The target is a bacterial SRPBCC family protein.

Target sequence: MASPVLEAEIATAASPEKVWSIVSDLPRMSEWSPRTRKTFVLGGQVREGALAFNINRKGMLYWPTRTRVVAVEPHQRIAFKVLENNTVWSFALQAEDGGTRIVQRREAPNGTRAVSRAMVKVFLGGNDEFEADLVAGMHTTLERIKAEAEK

Starting binder sequence: FMEQLKFENLTDSEQFIVMLEEIEYIIKEDMEELERKGKLTPKIRRTMEAGYNFAKSLAEAEAKKM

Predicted starting complex, target first:
């Protein structure tokens, strides 16, 4: 069974405004996320209701997903729903003394769809291995965002 | 390819077809990178080609939900 929430966080000295400029630029997600090979935002603008096409990669596996932007709260939170498996991904920014705390979450409150689970089991070693790898990738994503924000 | 199409006028199935074309292009780029690095064996090539077939099967399954 998929976990209802996966979460990772990191702290940066960069301002929430600087971090926002990075995390809200969805086409650059492939620079941070090791699982994302390429992202296209329909119409070029990241706003609530926008549709993005993603090409994902893990090892020799490539697969398409579509995400719909479900929240844009400038300098605070961006969220997008993966249409193929009904998960919601988000970056939340919390201003702190001396910088920003960045929280990345994946929410799957009703589990993932059966086709996704079968694919994970067959190709990725089952759900526990998949989620462990996903959490590791989330930490990598946050580390890369931090590095970009602190340039 | 993606930037050259009017996505808002495409059905979900047509959107996935366009995305599969992009995946094929990307796989070719990744194979070329491996070849330049001397790392593209026949086995790896076959595995990456199977990866495209996997992506195609996944897209077709999503399209049939409609």
């Amino acid at each position: 069974m998929a976990s209802p929430v996966l979460e990772a966080e990191i702290a940066t000295a960069a301002s929430p405004e600087k971090v926002w400029s990075i995390v809200s630029d969805l086409p650059r997600m492939s620079e941070w996320s090791p699982r994302t090979r390429k992202t296209f935002v329909l119409g070029g603008q990241v706003r609530e209701g926008a549709l993005a096409f993603n090409i994902n990669r893990k090892g020799m596996l490539y697969w398409p997903t579509r995400t719909r932007v479900v929240a844009v709260e400038p300098h605070q939170r961006i969220a997008f729903k993966v249409l193929e498996n009904n998960t919601v991904w988000s970056f939340a920014l919390q201003a702190e003394d001396g910088g920003t705390r960045i929280v990345q979450r994946r929410e799957a409150p009703n589990g993932t769809r059966a086709v996704s689970r079968a694919m994970v089991k067959v190709f990725l070693g089952g759900n526990d291995e998949f989620e462990a790898d996903l959490v590791a990738g989330m930490h990598t994503t946050l580390e890369r965002i931090k590095a970009e924000a602190e340039k | 390819f993606m930037e050259q199409l009017k996505f808002e006028n495409l059905t979900d199935s047509e959107q996935f077809i366009v995305m599969l074309e992009e995946i094929e292009y990307i796989i070719k780029e990744d194979m070329e990178e491996l070849e330049r690095k001397g790392k593209l064996t026949p086995k790896i090539r076959r595995t990456m080609e199977a990866g495209y077939n996997f992506a195609k099967s996944l897209a077709e399954a999503e399209a049939k939900k409609m």

Every structure and every effect reported here is computed, not measured.

## Variant 1: position 22

With E to G at position 22, the target is predicted to be engaged about as well as by the parent (the best design so far, here the starting binder). In the binder's second helix, E22 forms a salt bridge with target K38 and rests against target F40. Glycine gives up both and only grazes target I55, which suggests that the glutamate brings little net benefit. The edit is not kept.

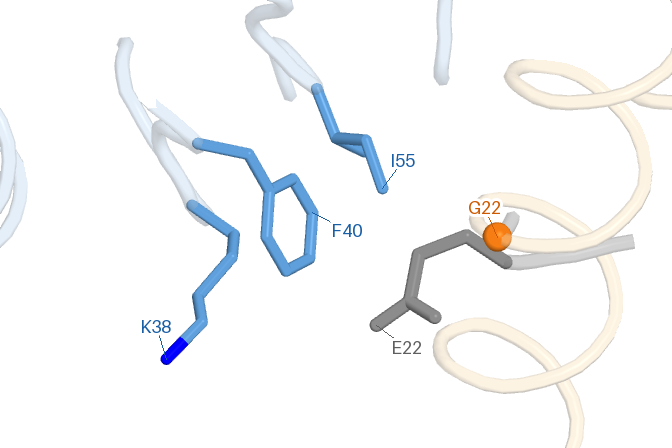
E to G at position 22, with the old side chain in gray, the new residue in orange and target K38, F40 and I55 in blue. The close-ups each come from a single predicted structure, whose polar contacts are dashed; the description keeps to bonds found in a majority of the models.

## Variant 2: position 43

If K is changed to E at position 43, the binder is expected to bind about equally well. This third-helix position makes no lasting target contact with either side chain, which probably explains why reversing its charge matters so little. The parent stays.

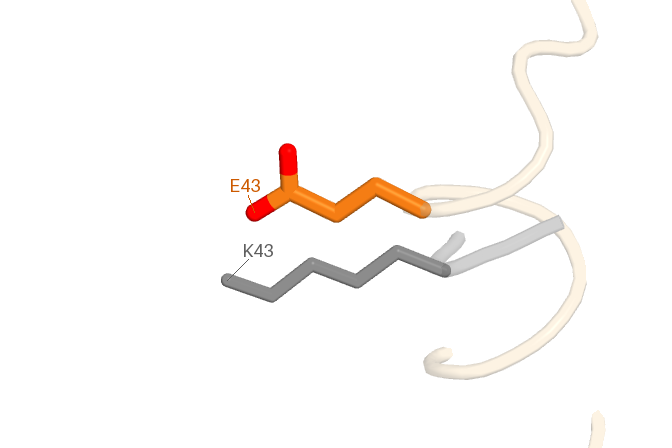
K to E at position 43, with no target residue near enough to draw.

## Variant 3: position 44

With I to N at position 44, the modelled grip on the target is about the same. Both side chains lean from the third helix onto target M60, so this loop contact seems to tolerate a polar partner. The edit is set aside.

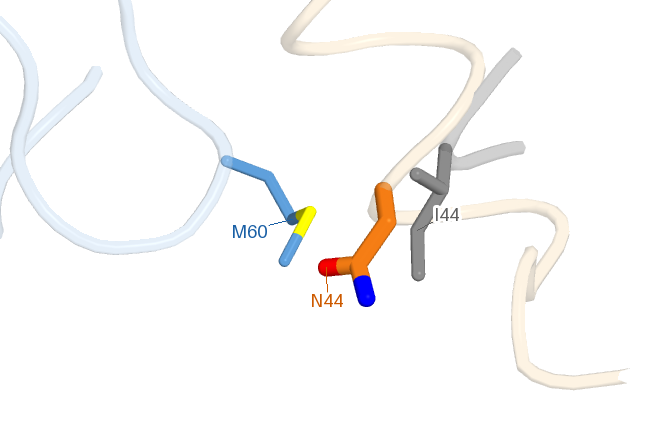
I to N at position 44 beside target M60, with the old binder overlaid on the new pose.

## Variant 4: positions 15 and 54

With Q to I at position 15 and F to S at position 54, predicted engagement is worse than the parent's. In the parent, second-helix Q15 touches target F53 and hydrogen bonds to target R66, while third-helix F54 lies against target L61, M119 and F123. Isoleucine cannot make that hydrogen bond, and serine offers little hydrophobic surface. Either could matter, but the variant has no reliable placement to inspect. Neither edit is kept.

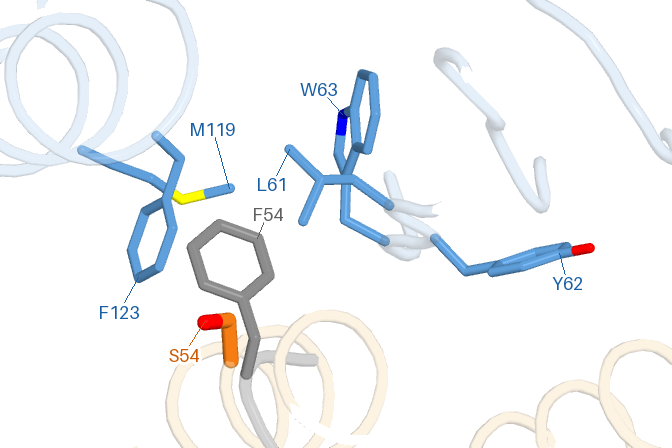
F to S at position 54, with target L61, Y62, W63, M119 and F123.

## Variant 5: position 48

If M becomes I at position 48, the binder is predicted to bind about as well as before. From the third helix, methionine reaches target M60 and Y62, whereas the shorter, branched isoleucine reaches only M60. The binder also shifts, and its E22 loses the salt bridge to target K38, again at little apparent cost. The parent is unchanged.

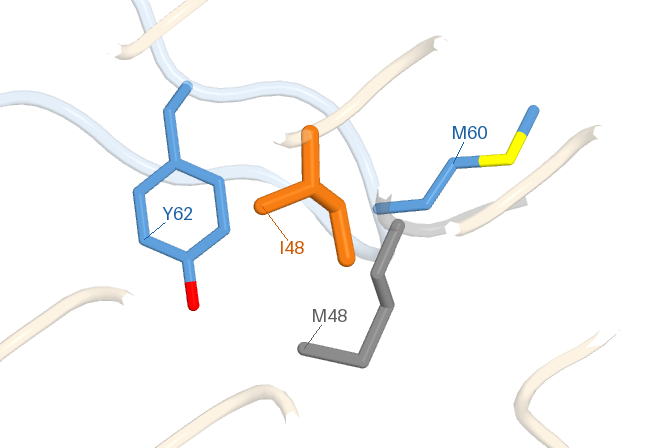
M to I at position 48, with target M60 and Y62.

## Variant 6: positions 23 and 65

With I to R at position 23 and K to R at position 65, the computed grip is about the same. Binder I23, in the second helix, sits against target I55, W63 and P64. Arginine instead lies along target Y62 and hydrogen bonds to its backbone. Near the binder's end, K65 is close to the like charge of target R113, while R65 has no stable contact. Gains and losses may cancel, and neither edit is retained.

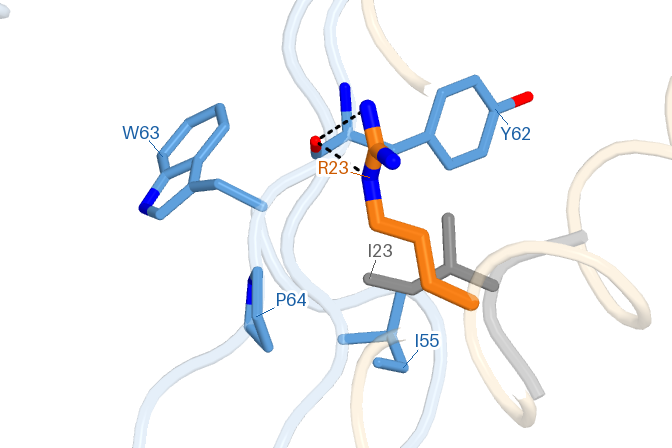
I to R at position 23, with target I55, Y62, W63 and P64.

## Variant 7: position 27

With I to L at position 27, the target is engaged about as well as by the parent in the prediction. Both isomers reach from the second helix to target Y62, whose ring appears to accept either branching pattern. Binder L58 picks up a contact with target V115 without evident benefit, and the parent stands.

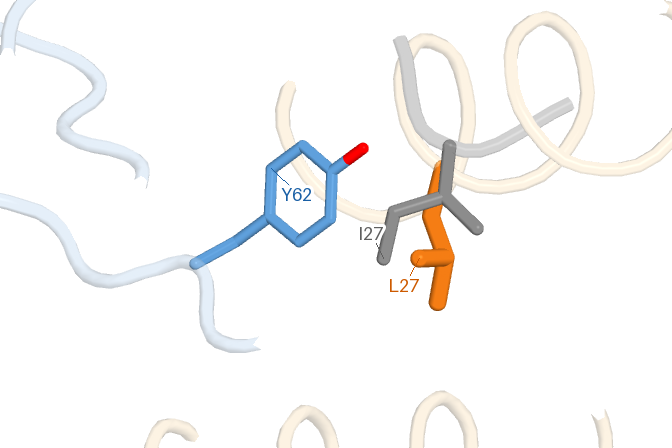
I to L at position 27, next to target Y62.

## Variant 8: positions 12 and 54

If the edits are D to W at position 12 and F to L at position 54, the binder is expected to bind about equally well. Position 12, early in the second helix, trades a salt bridge with target R66 for contact with target L42. Position 54 leaves target L61, M119 and F123 for target P64. Because the binder adopts a different pose, the tie says little about either edit in the original arrangement. Both are dropped.

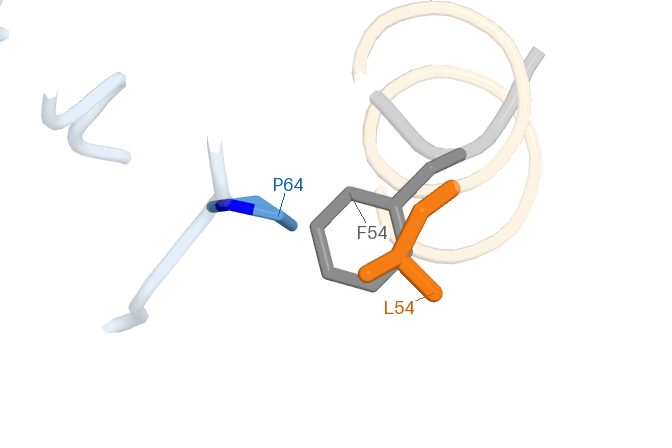
F to L at position 54 near target P64, with the old binder overlaid on the new pose.

## Variant 9: positions 19 and 26

With M to V at position 19 and I to D at position 26, the predicted grip is worse. Both second-helix residues face the target's strands in the parent: M19 covers target F53, P64, T65 and R66, and I26 meets target R37, K38, I55 and Y62. The variant's position is uncertain, but valine's short reach or aspartate's charge beside nonpolar groups could be responsible. The parent stays.

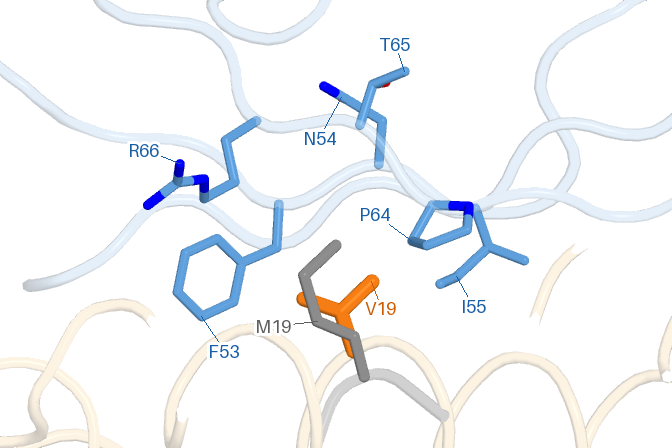
M to V at position 19, overlaid on the parent's pose, with target F53, N54, I55, P64, T65 and R66.

## Variant 10: position 22

With E to A at position 22, the target is predicted to be engaged far better than by the parent. Like glycine, alanine loses the salt bridge to target K38 and the contact with target F40, and just brushes target I55. Binder F16 also loses its target contacts, so the contacts alone do not explain the gain.

Since glycine only ties, removing glutamate is not enough. Plausibly a small residue fits best here, and alanine supports the helix where flexible glycine does not. This variant becomes the parent.

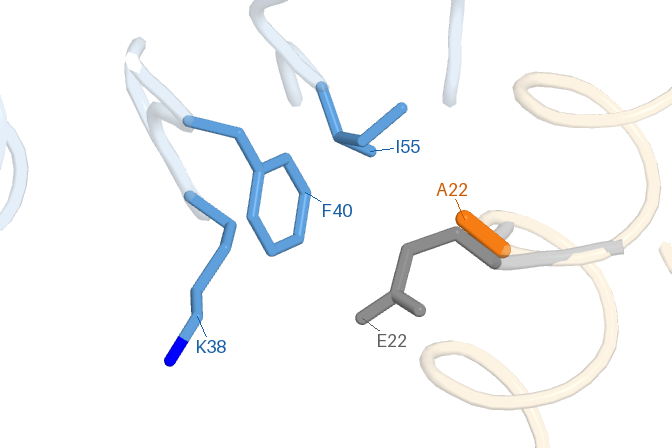
E to A at position 22, with target K38, F40 and I55.

## Variant 11: position 30

If D is changed to W at position 30, the binder is expected to bind far worse. In the parent's second helix, D30 forms salt bridges with target R37 and R57 and a hydrogen bond with target Y62. The variant cannot be placed with confidence, but a bulky, neutral ring is a poor substitute for a carboxylate beside arginines, so losing that network is the likely cause. The edit is discarded.

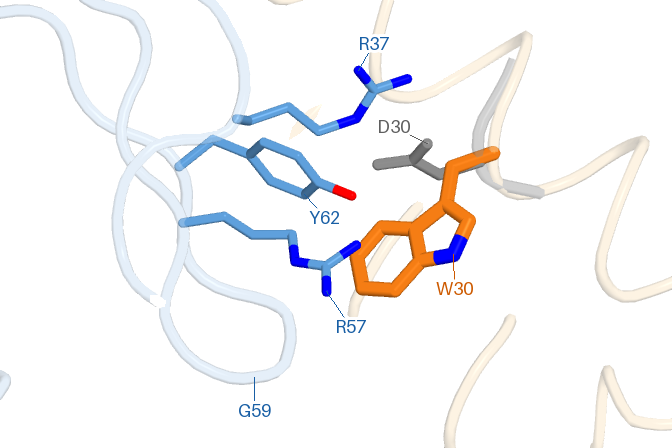
D to W at position 30, overlaid on the parent's pose, with target R37, R57, G59 and Y62.

## Variant 12: positions 19 and 30

With M to I at position 19 and D to Y at position 30, the modelled grip is far worse, and no dependable pose emerges. Tyrosine lacks the charge that pairs with target R37 and R57, and isoleucine may not span target F53, P64 and R66 as methionine does. Variant 11 suggests that losing D30 could suffice, leaving the cost of I19 unknown. Neither edit is kept.

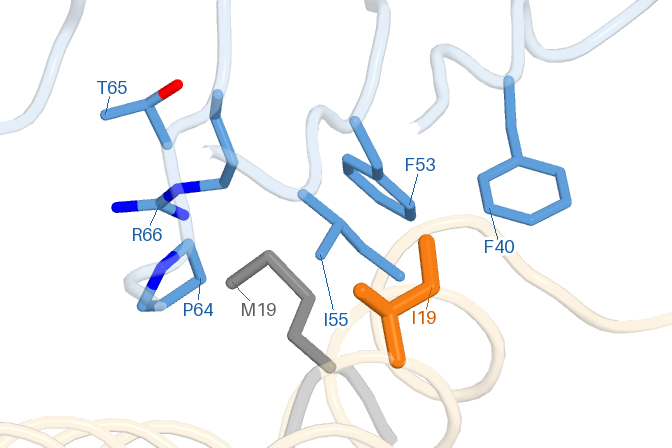
M to I at position 19, with target F40, F53, I55, P64, T65 and R66.

## Variant 13: positions 26 and 48

With I to V at position 26 and M to L at position 48, predicted engagement is better than the parent's. The smaller valine keeps target R37, I55 and Y62 and adds K38. Leucine holds both target M60 and Y62, unlike the earlier isoleucine.

Farther away, binder L5 gains a backbone-to-backbone hydrogen bond with target G43, and binder E8 touches that glycine and forms a salt bridge with target R47. The pair may let the binder settle more snugly, though neither edit can be credited alone. Both pass into the new parent.

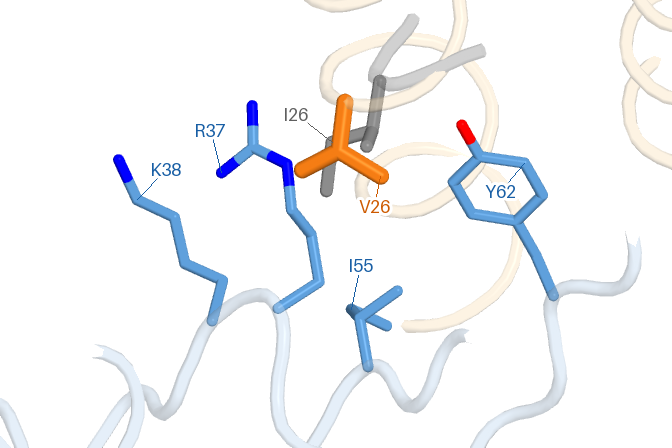
I to V at position 26, with target R37, K38, I55 and Y62.

## Variant 14: positions 12 and 30

If D becomes L at both position 12 and position 30, the binder is predicted to bind far worse. Leucine can replace neither D12's salt bridge to target R66 nor D30's polar links to target R37, R57 and Y62. The pose is unresolved, but earlier variants point to position 30 as the likelier cause. The parent is retained.

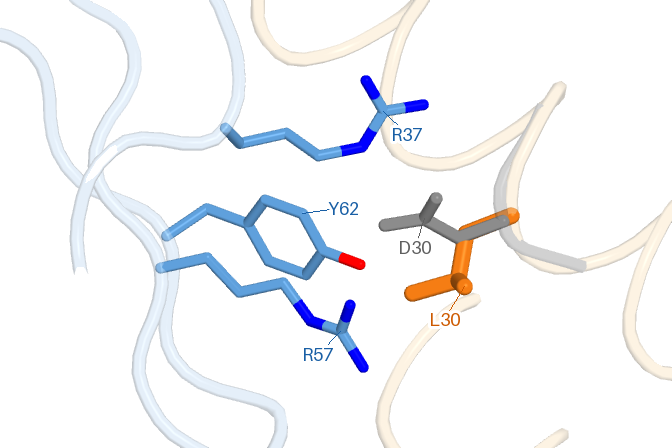
D to L at position 30, overlaid on the parent's pose, with target R37, R57 and Y62.

## Variant 15: positions 1 and 29

With F to E at position 1 and E to A at position 29, the computed grip is worse. The binder's terminal F1 rests on target F40, and its second-helix E29 pairs with target R37; neither replacement keeps a steady contact. Binder L5 also loses its hold on target F40, G43 and F53. The cost could come from either site, and both edits are dropped.

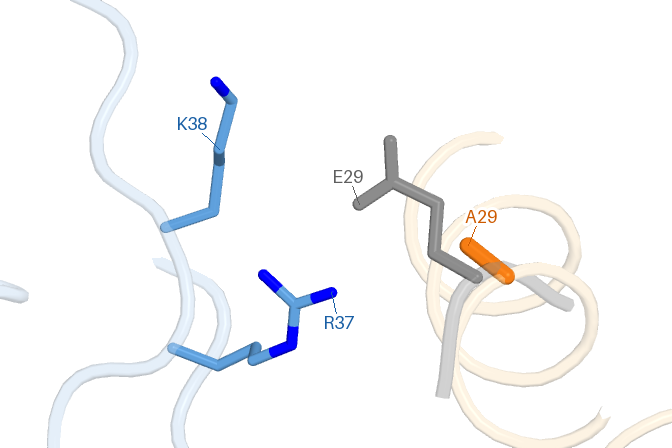
E to A at position 29, with target R37 and K38.

## Variant 16: positions 7 and 20

With F to N at position 7 and L to M at position 20, the target is predicted to be engaged better than by the parent. Position 7, in a binder loop, only skims target L42 before and after. In the second helix, M20 lightly touches target P64, where leucine has no lasting contact. Such faint contacts do not explain the gain or show which edit supplies it. Both are carried forward.

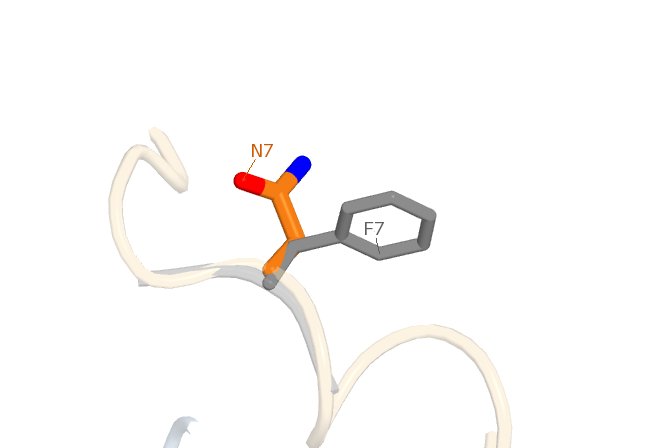
F to N at position 7, with no target residue near enough to draw.

## Variant 17: position 15

If Q is changed to K at position 15, the binder is expected to bind worse. Lysine keeps the contact with target F53 and adds target L51, but loses the hydrogen bond to target R66. Glutamine can accept a hydrogen bond from arginine, whereas lysine's side chain cannot and brings a like charge, which probably outweighs the extra packing. The parent stays.

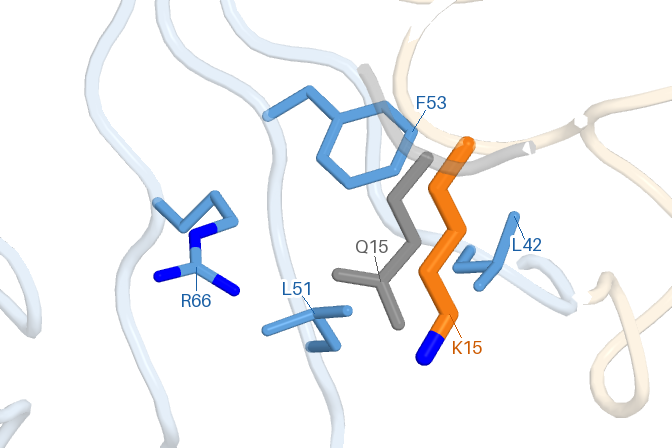
Q to K at position 15, with target L42, L51, F53 and R66.

## Variant 18: positions 19 and 44

With M to R at position 19 and I to V at position 44, the predicted grip is far worse. Binder R19 still touches target F53 and R66 and gains a salt bridge with target E84, but it loses target P64 and puts positive charge beside R66. Binder V26 and D30 also stop packing against target Y62. Binder V44 keeps its contact with target M60, and that position tolerates asparagine, so arginine is the likelier culprit. Neither edit is kept.

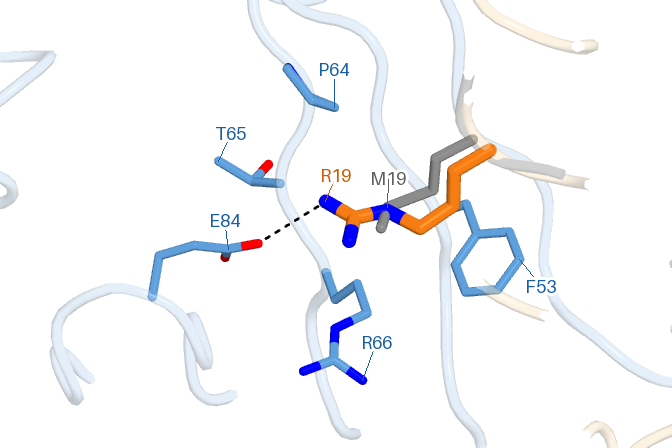
M to R at position 19, with target F53, P64, T65, R66 and E84.

## What this target wants

The best design overall is variant 16: FMEQLKNENLTDSEQFIVMMEAIEYVIKEDMEELERKGKLTPKIRRTLEAGYNFAKSLAEAEAKKM

It carries N7, M20, A22, V26 and L48. Its interface is modelled with confidence, and it is predicted to bind far better than the starting binder.

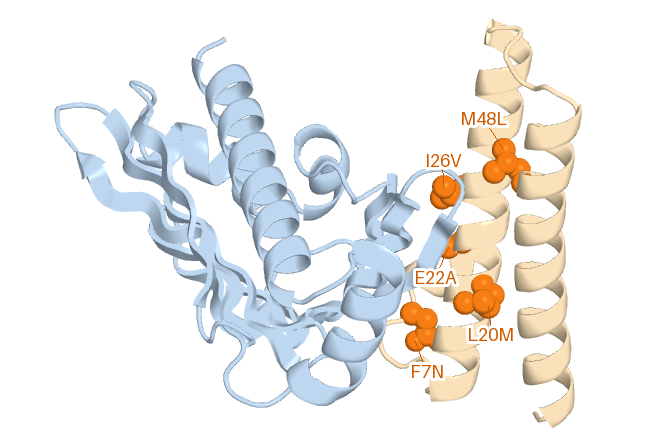
The whole final complex, with the target in pale blue, the binder in pale orange and side chains that differ from the start as orange spheres.

The predictions favor a binder whose second helix lays a nonpolar face across the target's strands. Binder M19 and I23 cover the patch around target F53, I55 and P64, alanine does far better than glutamate at position 22, and V26 and I27 meet target Y62. From the third helix, L48 reaches target M60 and Y62. V26 and L48 are supported only as a pair, as are N7 and M20.

Around that face, the predictions favor partners for the target's arginines, above all binder D30 for R37 and R57, and also binder Q15 for R66. Binder E29 and the N-terminal contacts through F1, L5 and E8 look worth preserving, on less direct evidence. Positions 27, 43 and 44 tolerate the single edits tried. The predictions argue against bulky neutral residues at position 30 and lysine at position 15, and probably against positive charge at position 19.